# Mutating a minibinder against the FKBP domain of FkpA

A tryptophan lies at the bottom of an aromatic pocket in the FKBP-type domain of FkpA, a peptidyl-prolyl cis-trans isomerase from Escherichia coli O6:H1. A 91-residue minibinder was modelled against this pocket and the neighbouring loop, which is rich in glycine and proline. All structures were computed, as was every judgement of whether a mutation strengthened, weakened or preserved binding.

Target sequence: SDTVVVNYKGTLIDGKEFDNSYTRGEPLSFRLDGVIPGWTEGLKNIKKGGKIKLVIPPELAYGKAGVPGIPPNSTLVFDVELLDVK

Starting binder: MPSETLKLKIKYLEDNVWEAKDLDNPSRYMILKFIDIRVSPDEEPFKAKVFIKEKLDGEEKELVASATIKILEDGVFEVKFVFEEYYEENQ

Computed backbone of the complex, before any changes:
């Protein structure tokens, strides 16, 4: 399975930010089979150096219940910059 | 450090405030206010600071902890709390 190295920002549909790799201070690495389904699907066709905006419905994210930090039935917006694929 | 790992049913109330019920101890009820939480897109546990209002066996406590939150299934989490045992001395 592929591991991606990304910079990203995640917000709720109303613009409220819930994560930001830039403010964490470094790019993050994720296994594509270990992320929410909306990321797995959305990043399959992006190339190294590419940028994409993902708009992910709750069914492909954290669903009806949500998780701490993400309210129930939240649509998520990610801006993702793919830095590397390992 | 005093720590405790609980399996919690966590339900949204408002903003950063959530209701939590201990699935292994029905008499334990908690209101959790999360601080400094970031939700990464992976399945790895989330980390946060949390203010806790706990009701257990008729008694109410206010606690502060670091939490590591692992998603088990929709609305159900395994949460490891590391309580600030010395928070009066460590303020």
């Amino acid at each position: 399975s592929d591991t991606v190295v990304v910079n990203y920002k995640g917000t709720l549909i109303d613009g409220k930010e819930f994560d930001n790799s830039y403010t964490r201070g470094e790019p993050l690495s994720f296994r594509l089979d270990g992320v929410i389904p909306g990321w797995t699907e959305g990043l399959k066709n992006i190339k190294k150096g590419g940028k994409i905006k993902l708009v992910i419905p709750p069914e492909l994210a954290y669903g009806k219940a949500g998780v701490p930090g993400i309210p129930p039935n939240s649509t998520l917006v990610f801006d993702v910059e793919l830095l590397d694929v390992k | 450090m005093p720590s405790e790992t609980l399996k919690l049913k966590i339900k949204y109330l408002e903003d950063n405030v959530w209701e939590a019920k201990d699935l292994d101890n029905p008499s334990r009820y908690m209101i959790l206010k999360f601080i400094d939480i970031r939700v990464s897109p992976d399945e790895e546990p989330f980390k946060a600071k949390v203010f806790i209002k706990e009701k257990l066996d008729g008694e109410e406590k206010e606690l502060v902890a670091s939490a590591t939150i692992k998603i088990l299934e929709d609305g159900v989490f395994e949460v490891k709390f590391v309580f600030e045992e010395y928070y009066e001395e460590n303020q």

In the starting design, the first reference, binder residues 37 to 43 looped across the pocket, while the binder's strands covered target residues Val67 to Pro72.

## 1. I37P/V39I

Binder Ile37 touched target Pro68, while Val39 lay against target Tyr62, Gly69 and Ile70 and paired backbones with target Phe18. The mutant was expected to be a weaker binder. Ile39 gained packing but lost the backbone hydrogen bond, suggesting that one or both mutations displaced the loop.

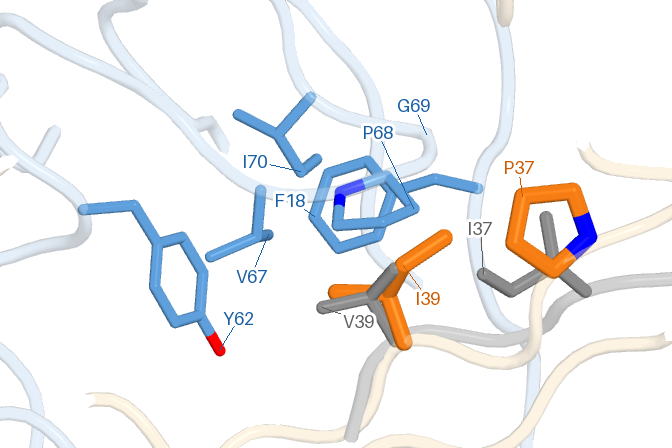
V39I and I37P near target Phe18, Tyr62 and Pro68, with old side chains gray, new ones orange and target residues blue. Only one of the repeated predictions is pictured each time, with dashes for its possible hydrogen bonds; some don't hold up in repeat predictions, and the text doesn't count them.

## 2. F34M/F77Y

Both binder phenylalanines rested on target Pro68, and Phe77 also met target Val67. A weaker binder was predicted. The packing survived and Tyr77 bonded to the target's Gly66 backbone, but binder Arg38 lost its hydrogen bonds. Methionine may have matched the proline less well than a flat ring did.

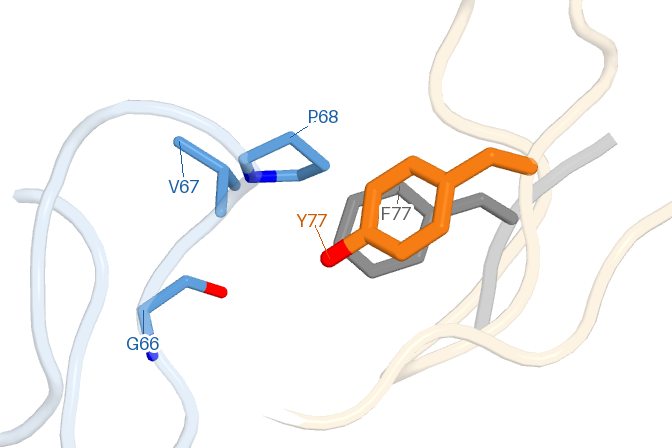
F77Y beside target Gly66, Val67 and Pro68.

## 3. I37V/F46I

Binder Ile37 contacted target Pro68, and Phe46 contacted target Val67. This mutant was expected to be a stronger binder and became the reference. Val37 shifted to target Gly69, while Ile46 stayed on Val67. Smaller branched side chains may have fitted better. Binder Arg38 lost its hydrogen bonds here too, so they appeared dispensable.

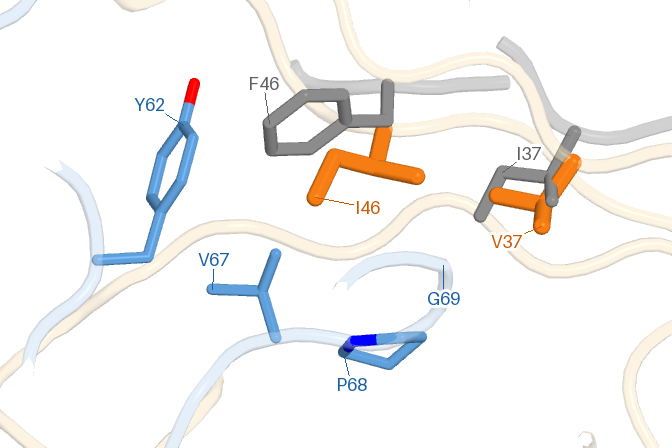
I37V and F46I with target Val67, Pro68 and Gly69.

## 4. F34E/R38E

Binder Phe34 covered target Pro68, and Arg38 lay against the similarly charged target Arg24. The prediction was a weaker binder. Glu38 formed a salt bridge with Arg24 but approached target Asp19, while Glu34 traded packing for a hydrogen bond to the target's Gly69 backbone. Lost nonpolar cover and new repulsion probably outweighed the gains.

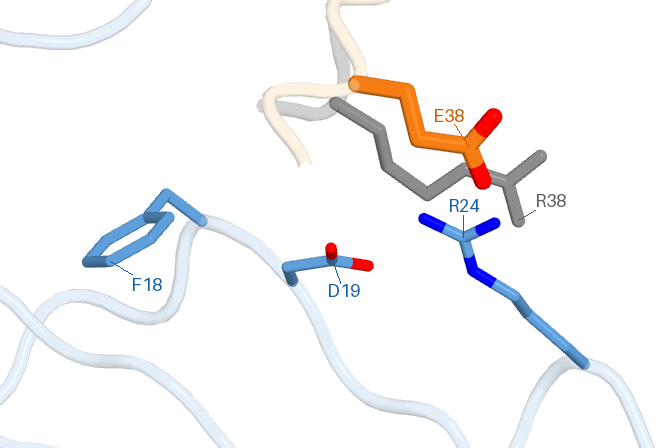
R38E near target Asp19 and Arg24.

## 5. P41F/G75Y

Binder Pro41 sat among target Tyr8, Phe30 and Trp39, and Gly75 grazed target Ala65. The mutant was expected to be a much weaker binder. Phe41 kept the backbone bond to target Ile36 but left Trp39 for other aromatics, and Tyr75 leaned on Ala65. Binder Val39 and Asp74 lost hydrogen bonds, as though the bulk had shifted both loops.

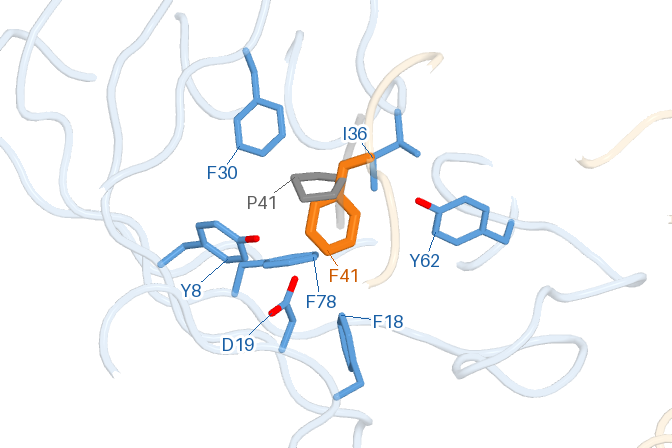
P41F among target Tyr8, Phe18, Phe30, Tyr62 and Phe78.

## 6. W18L/F77Y

Binder Trp18 spanned target Gly66, Val67, Pro68, Ile70 and Pro71, sharing Val67 and Pro68 with binder Phe77. A far weaker binder was expected. Leu18 reached only Pro68, and Tyr77 again bonded to Gly66 but left Pro68. Leucine was probably too small to replace the broad indole.

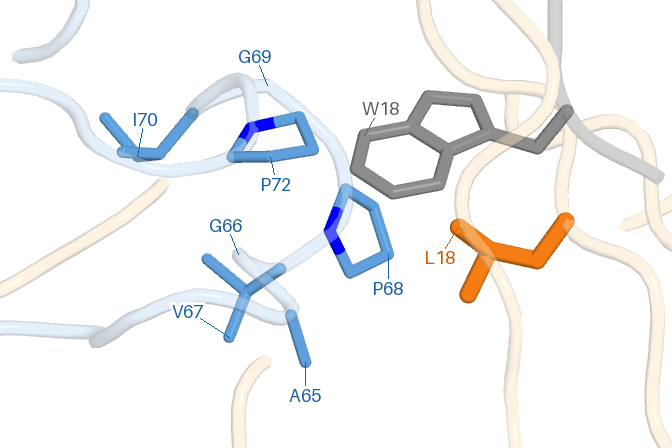
W18L over the target loop around Val67 and Pro68.

## 7. R38H/D42M

Binder Arg38 touched target Arg24, and Asp42 touched target Phe30. This pair was predicted to give a weaker binder. Met42 stayed on Phe30, but His38 found no lasting partner. Binder Val39 also lost its backbone bond to target Phe18, a plausible part of the cost.

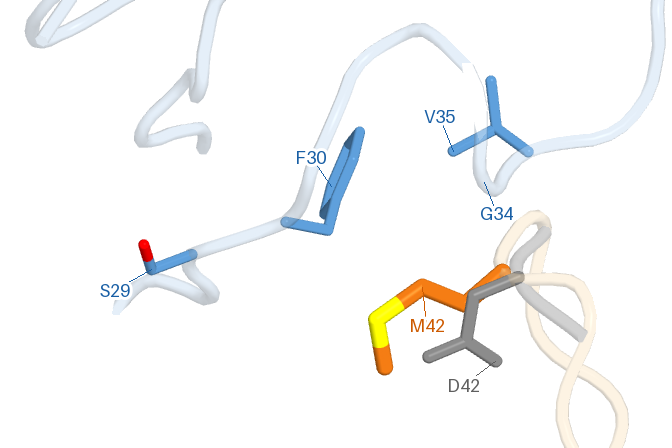
D42M near target Phe30, Gly34 and Val35.

## 8. V39A/D74E

Binder Val39 nestled against target Tyr62, Gly69 and Ile70, while Asp74 bonded to the target's Ala65 backbone. The mutant was expected to be a much weaker binder. Glu74 added a bond to the target's Lys64 backbone, but Ala39 retained only Ile70 and no longer bonded to target Phe18. Removing valine's branches was the likelier cause.

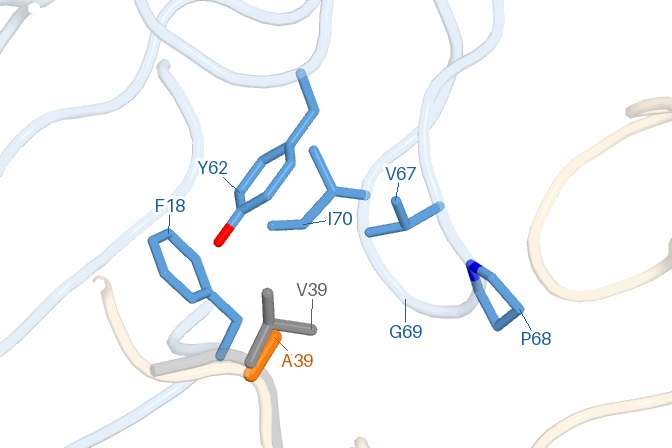
V39A with target Phe18, Tyr62 and Ile70.

## 9. I10M/E43P

Binder Ile10 had no persistent target contact, and Glu43 paired backbones with target Gly34. The prediction was a stronger binder, and both mutations joined the reference. Met10 reached target Pro68, Pro43 exchanged the backbone bond for contact with target Tyr62, and binder Ser40 and Pro41 gained packing. Methionine's reach, a stiffer loop or both may have helped.

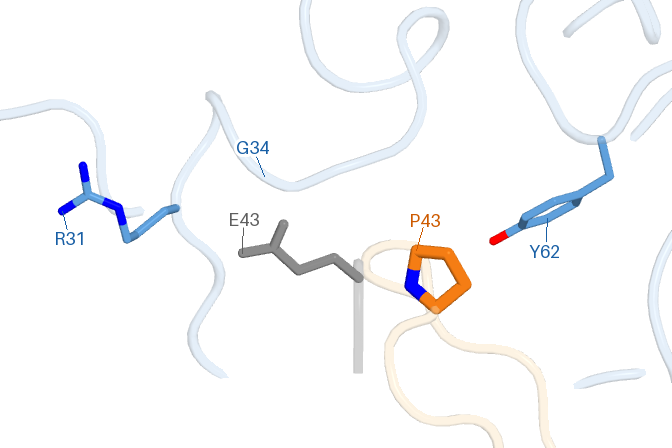
E43P near target Gly34 and Tyr62.

## 10. Y12W/I71L

Binder Tyr12 lay on target Pro71 and Pro72, and Ile71 on target Tyr62 and Val67. The mutant was expected to be a weaker binder. Trp12 kept both prolines, but Leu71 lost Tyr62, which perhaps mattered more than a new salt bridge from binder Arg38 to target Asp19.

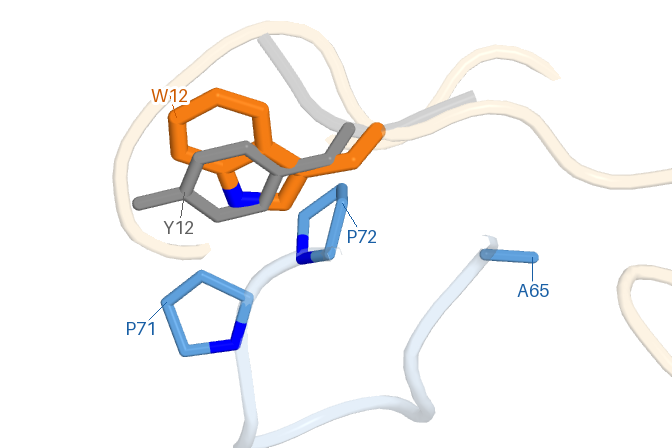
Y12W beside target Pro71 and Pro72.

## 11. N16D/D42E

Binder Asn16 brushed target Gly69, while Asp42 met target Phe30 and Gly34. A weaker binder was predicted. Asp16 formed a salt bridge with target Lys16, but Glu42 lost Gly34. Ion pairs compete with water, so this one may have been worth less than the lost fit.

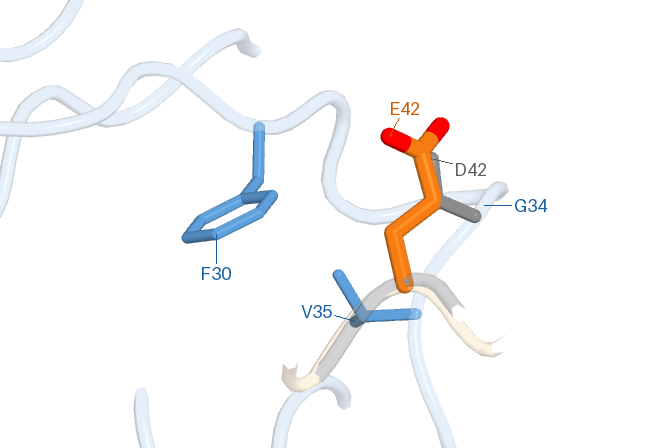
D42E near target Phe30 and Gly34.

## 12. P41Q/P43Y

Binder Pro41 contacted target Tyr8, Phe30, Val35 and Trp39, and Pro43 touched target Tyr62. Replacing both was expected to give a far weaker binder. Gln41 hydrogen-bonded to Tyr62 but left Tyr8 and Phe30, while Tyr43 spread onto target Val35 and Ile36. Burying an amide and loosening the loop were both plausible penalties.

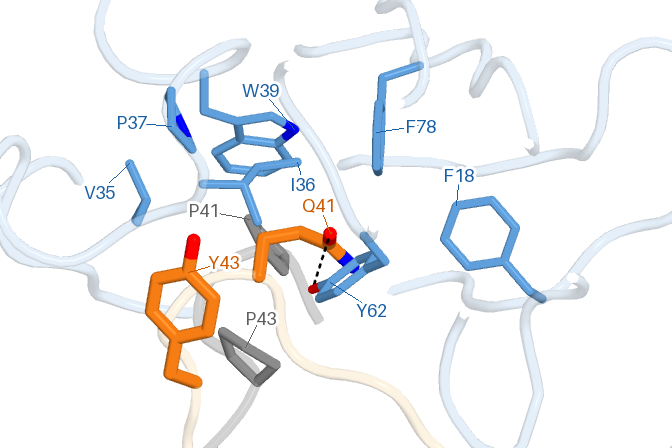
P41Q and P43Y among target Val35, Ile36, Trp39 and Tyr62.

## 13. R38W/P41Y

Binder Arg38 lay against target Asp19 and Arg24, and Pro41 occupied the pocket. The mutant was expected to be a much weaker binder. It could not be placed reliably on the target, so its contacts were unknown, although crowding at position 41 would agree with the phenylalanine mutant.

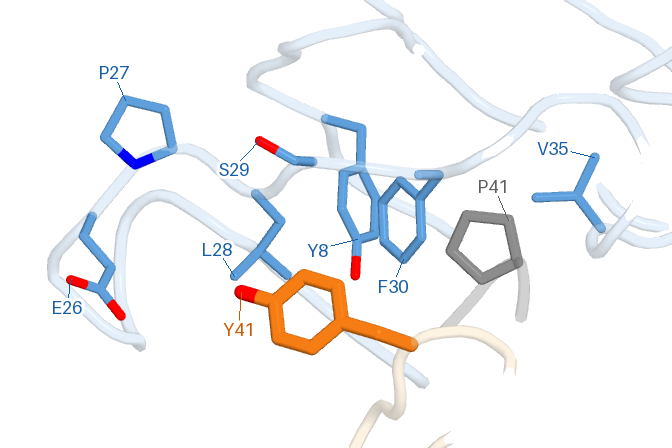
P41Y superimposed on the reference pose, near target Tyr8, Phe30 and Val35.

## 14. V39S/D42I

Binder Val39 linked target Phe18, Tyr62, Gly69 and Ile70, while Asp42 met target Phe30 and Gly34. The prediction was a much weaker binder. Ile42 contacted target Leu28 and Phe30, but Ser39 only skimmed the surface. Like alanine, serine seemed too small here.

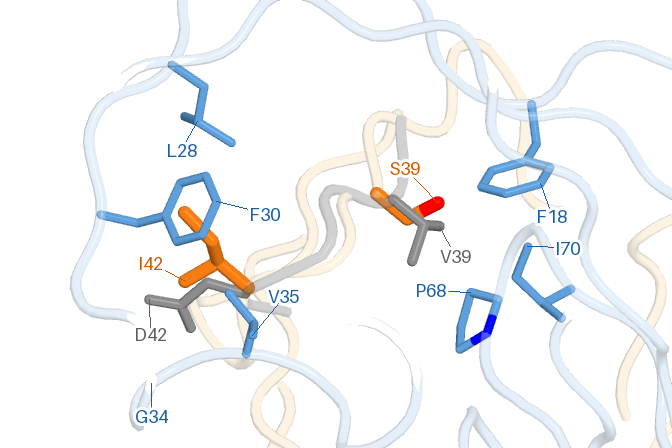
V39S and D42I with target Phe18, Leu28, Phe30 and Ile70.

## 15. W18L/D42W

Binder Trp18 covered target Gly66, Val67 and Pro68, and Asp42 touched target Phe30 and Gly34. This mutant was expected to be a far weaker binder. Trp42 kept both partners, whereas Leu18 scarcely reached Pro68, again implicating the missing indole.

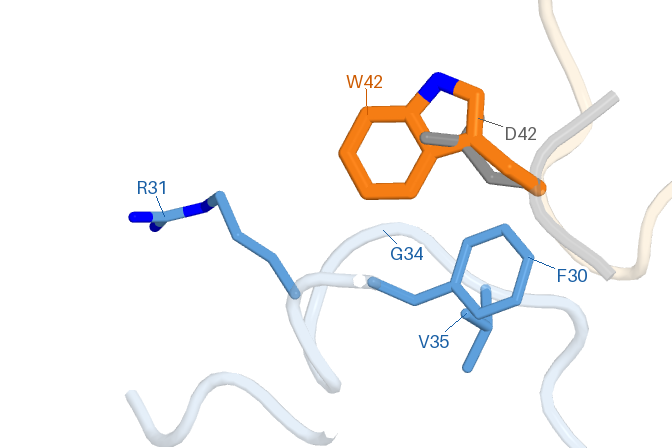
D42W beside target Phe30, Arg31 and Gly34.

## 16. R38D/S40D

Binder Arg38 touched target Asp19 and Arg24, and the Ser40 backbone bonded to target Asp19 and Tyr62. A weaker binder was expected. Asp38 formed a salt bridge with Arg24, but the loop lost its backbone bonds to target Asp19 and Phe18. Asp19 may have repelled the added carboxylates.

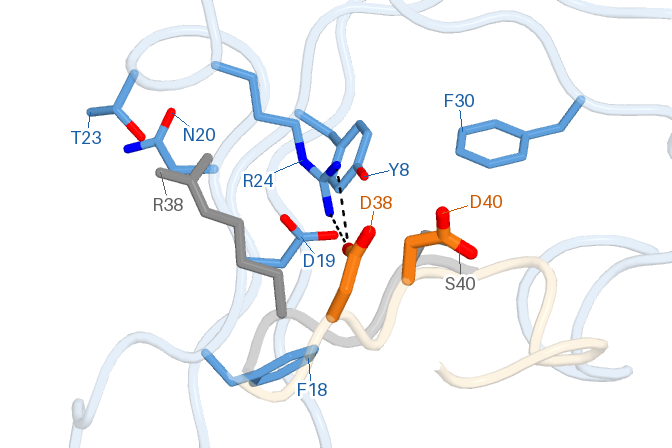
S40D and R38D near target Asp19, Arg24 and Phe30.

## 17. W18H/R38T

Binder Trp18 lay across target Gly66 to Pro68, and Arg38 against target Asp19 and Arg24. The mutant was predicted to be a weaker binder. Both replacements made only glancing contacts, probably for lack of reach, and the bonds to target Phe18 and Asp19 disappeared.

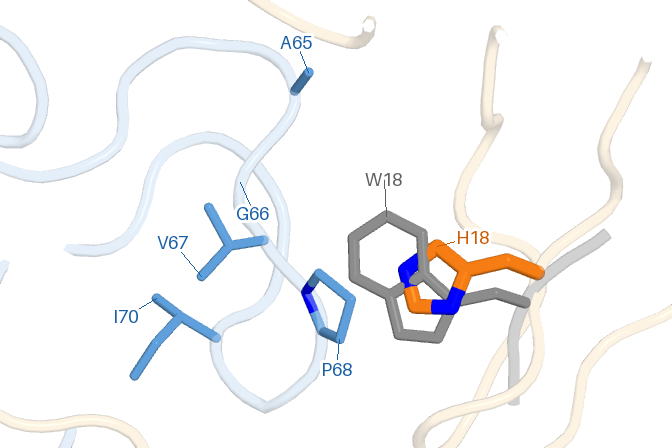
W18H over target Gly66, Val67 and Pro68.

## 18. Y12P/R38N

Binder Tyr12 rested on target Pro71 and Pro72, and Arg38 on target Asp19 and Arg24. The expectation was a weaker binder. Pro12 retained only Pro72, Asn38 hardly reached Arg24, and the same two backbone bonds were lost. Proline may also have disturbed the binder's first strand.

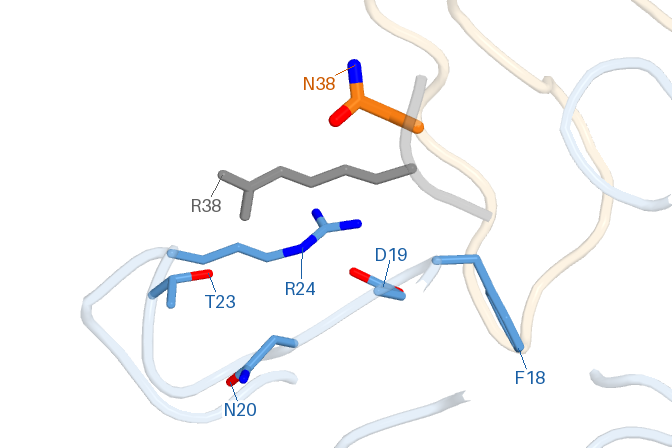
R38N near target Phe18, Asp19 and Arg24.

## 19. P43I/G75V

Binder Pro43 contacted target Tyr62, and Gly75 lightly touched target Ala65. The mutant was expected to be a much weaker binder. Ile43 added target Ile36 and Val75 settled on Ala65, although binder Ser40 lost its bond to target Asp19. The contacts hardly explained so large a drop; proline and glycine may have supported loop shapes that branched residues could not.

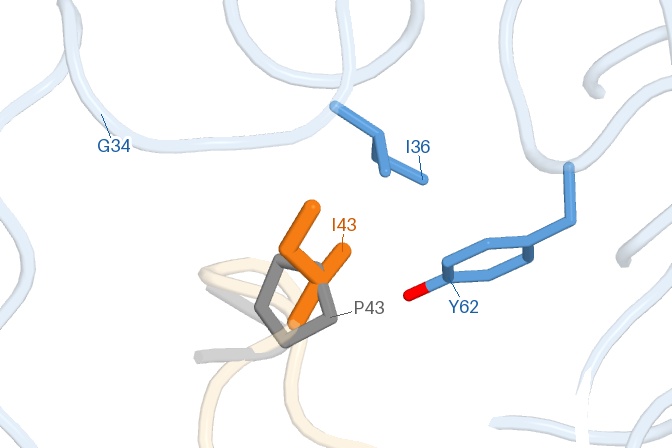
P43I beside target Gly34, Ile36 and Tyr62.

## The final design and what the target wants

The best design was mutant 9, which carried I10M/I37V/E43P/F46I and was expected to be a stronger binder than the starting design.

Final binder: MPSETLKLKMKYLEDNVWEAKDLDNPSRYMILKFIDVRVSPDPEPIKAKVFIKEKLDGEEKELVASATIKILEDGVFEVKFVFEEYYEENQ

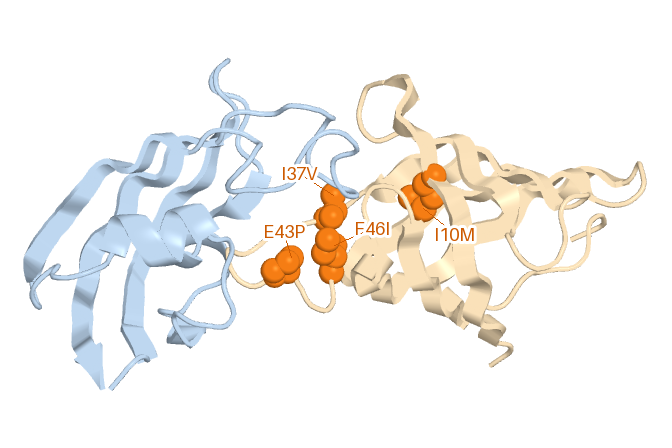
The final complex, with the target pale blue, the binder pale orange and the side chains that differ from the start as orange spheres.

Because mutations came in pairs, preferences at single positions remained inferences. At the pocket, the predictions favored a compact binder loop, with Pro41 among the aromatics, Val39 beside it and Pro43 against target Tyr62. The backbone of binder residues 39 to 41 supplied hydrogen bonds to target Phe18, Asp19, Tyr62 and Ile36.

Over the target loop from Gly66 to Pro72, the predictions favored broad nonpolar cover from binder Trp18, supported by aromatic Tyr12, Phe34 and Phe77, flexible Met10 and compact Val37 and Ile46. No mutant that replaced binder Arg38, Asp42 or Gly75 improved predicted binding.

The predictions disfavored large or polar residues at binder position 41, smaller ones at 18 and 39, and salt bridges gained at the expense of packing or backbone hydrogen bonds.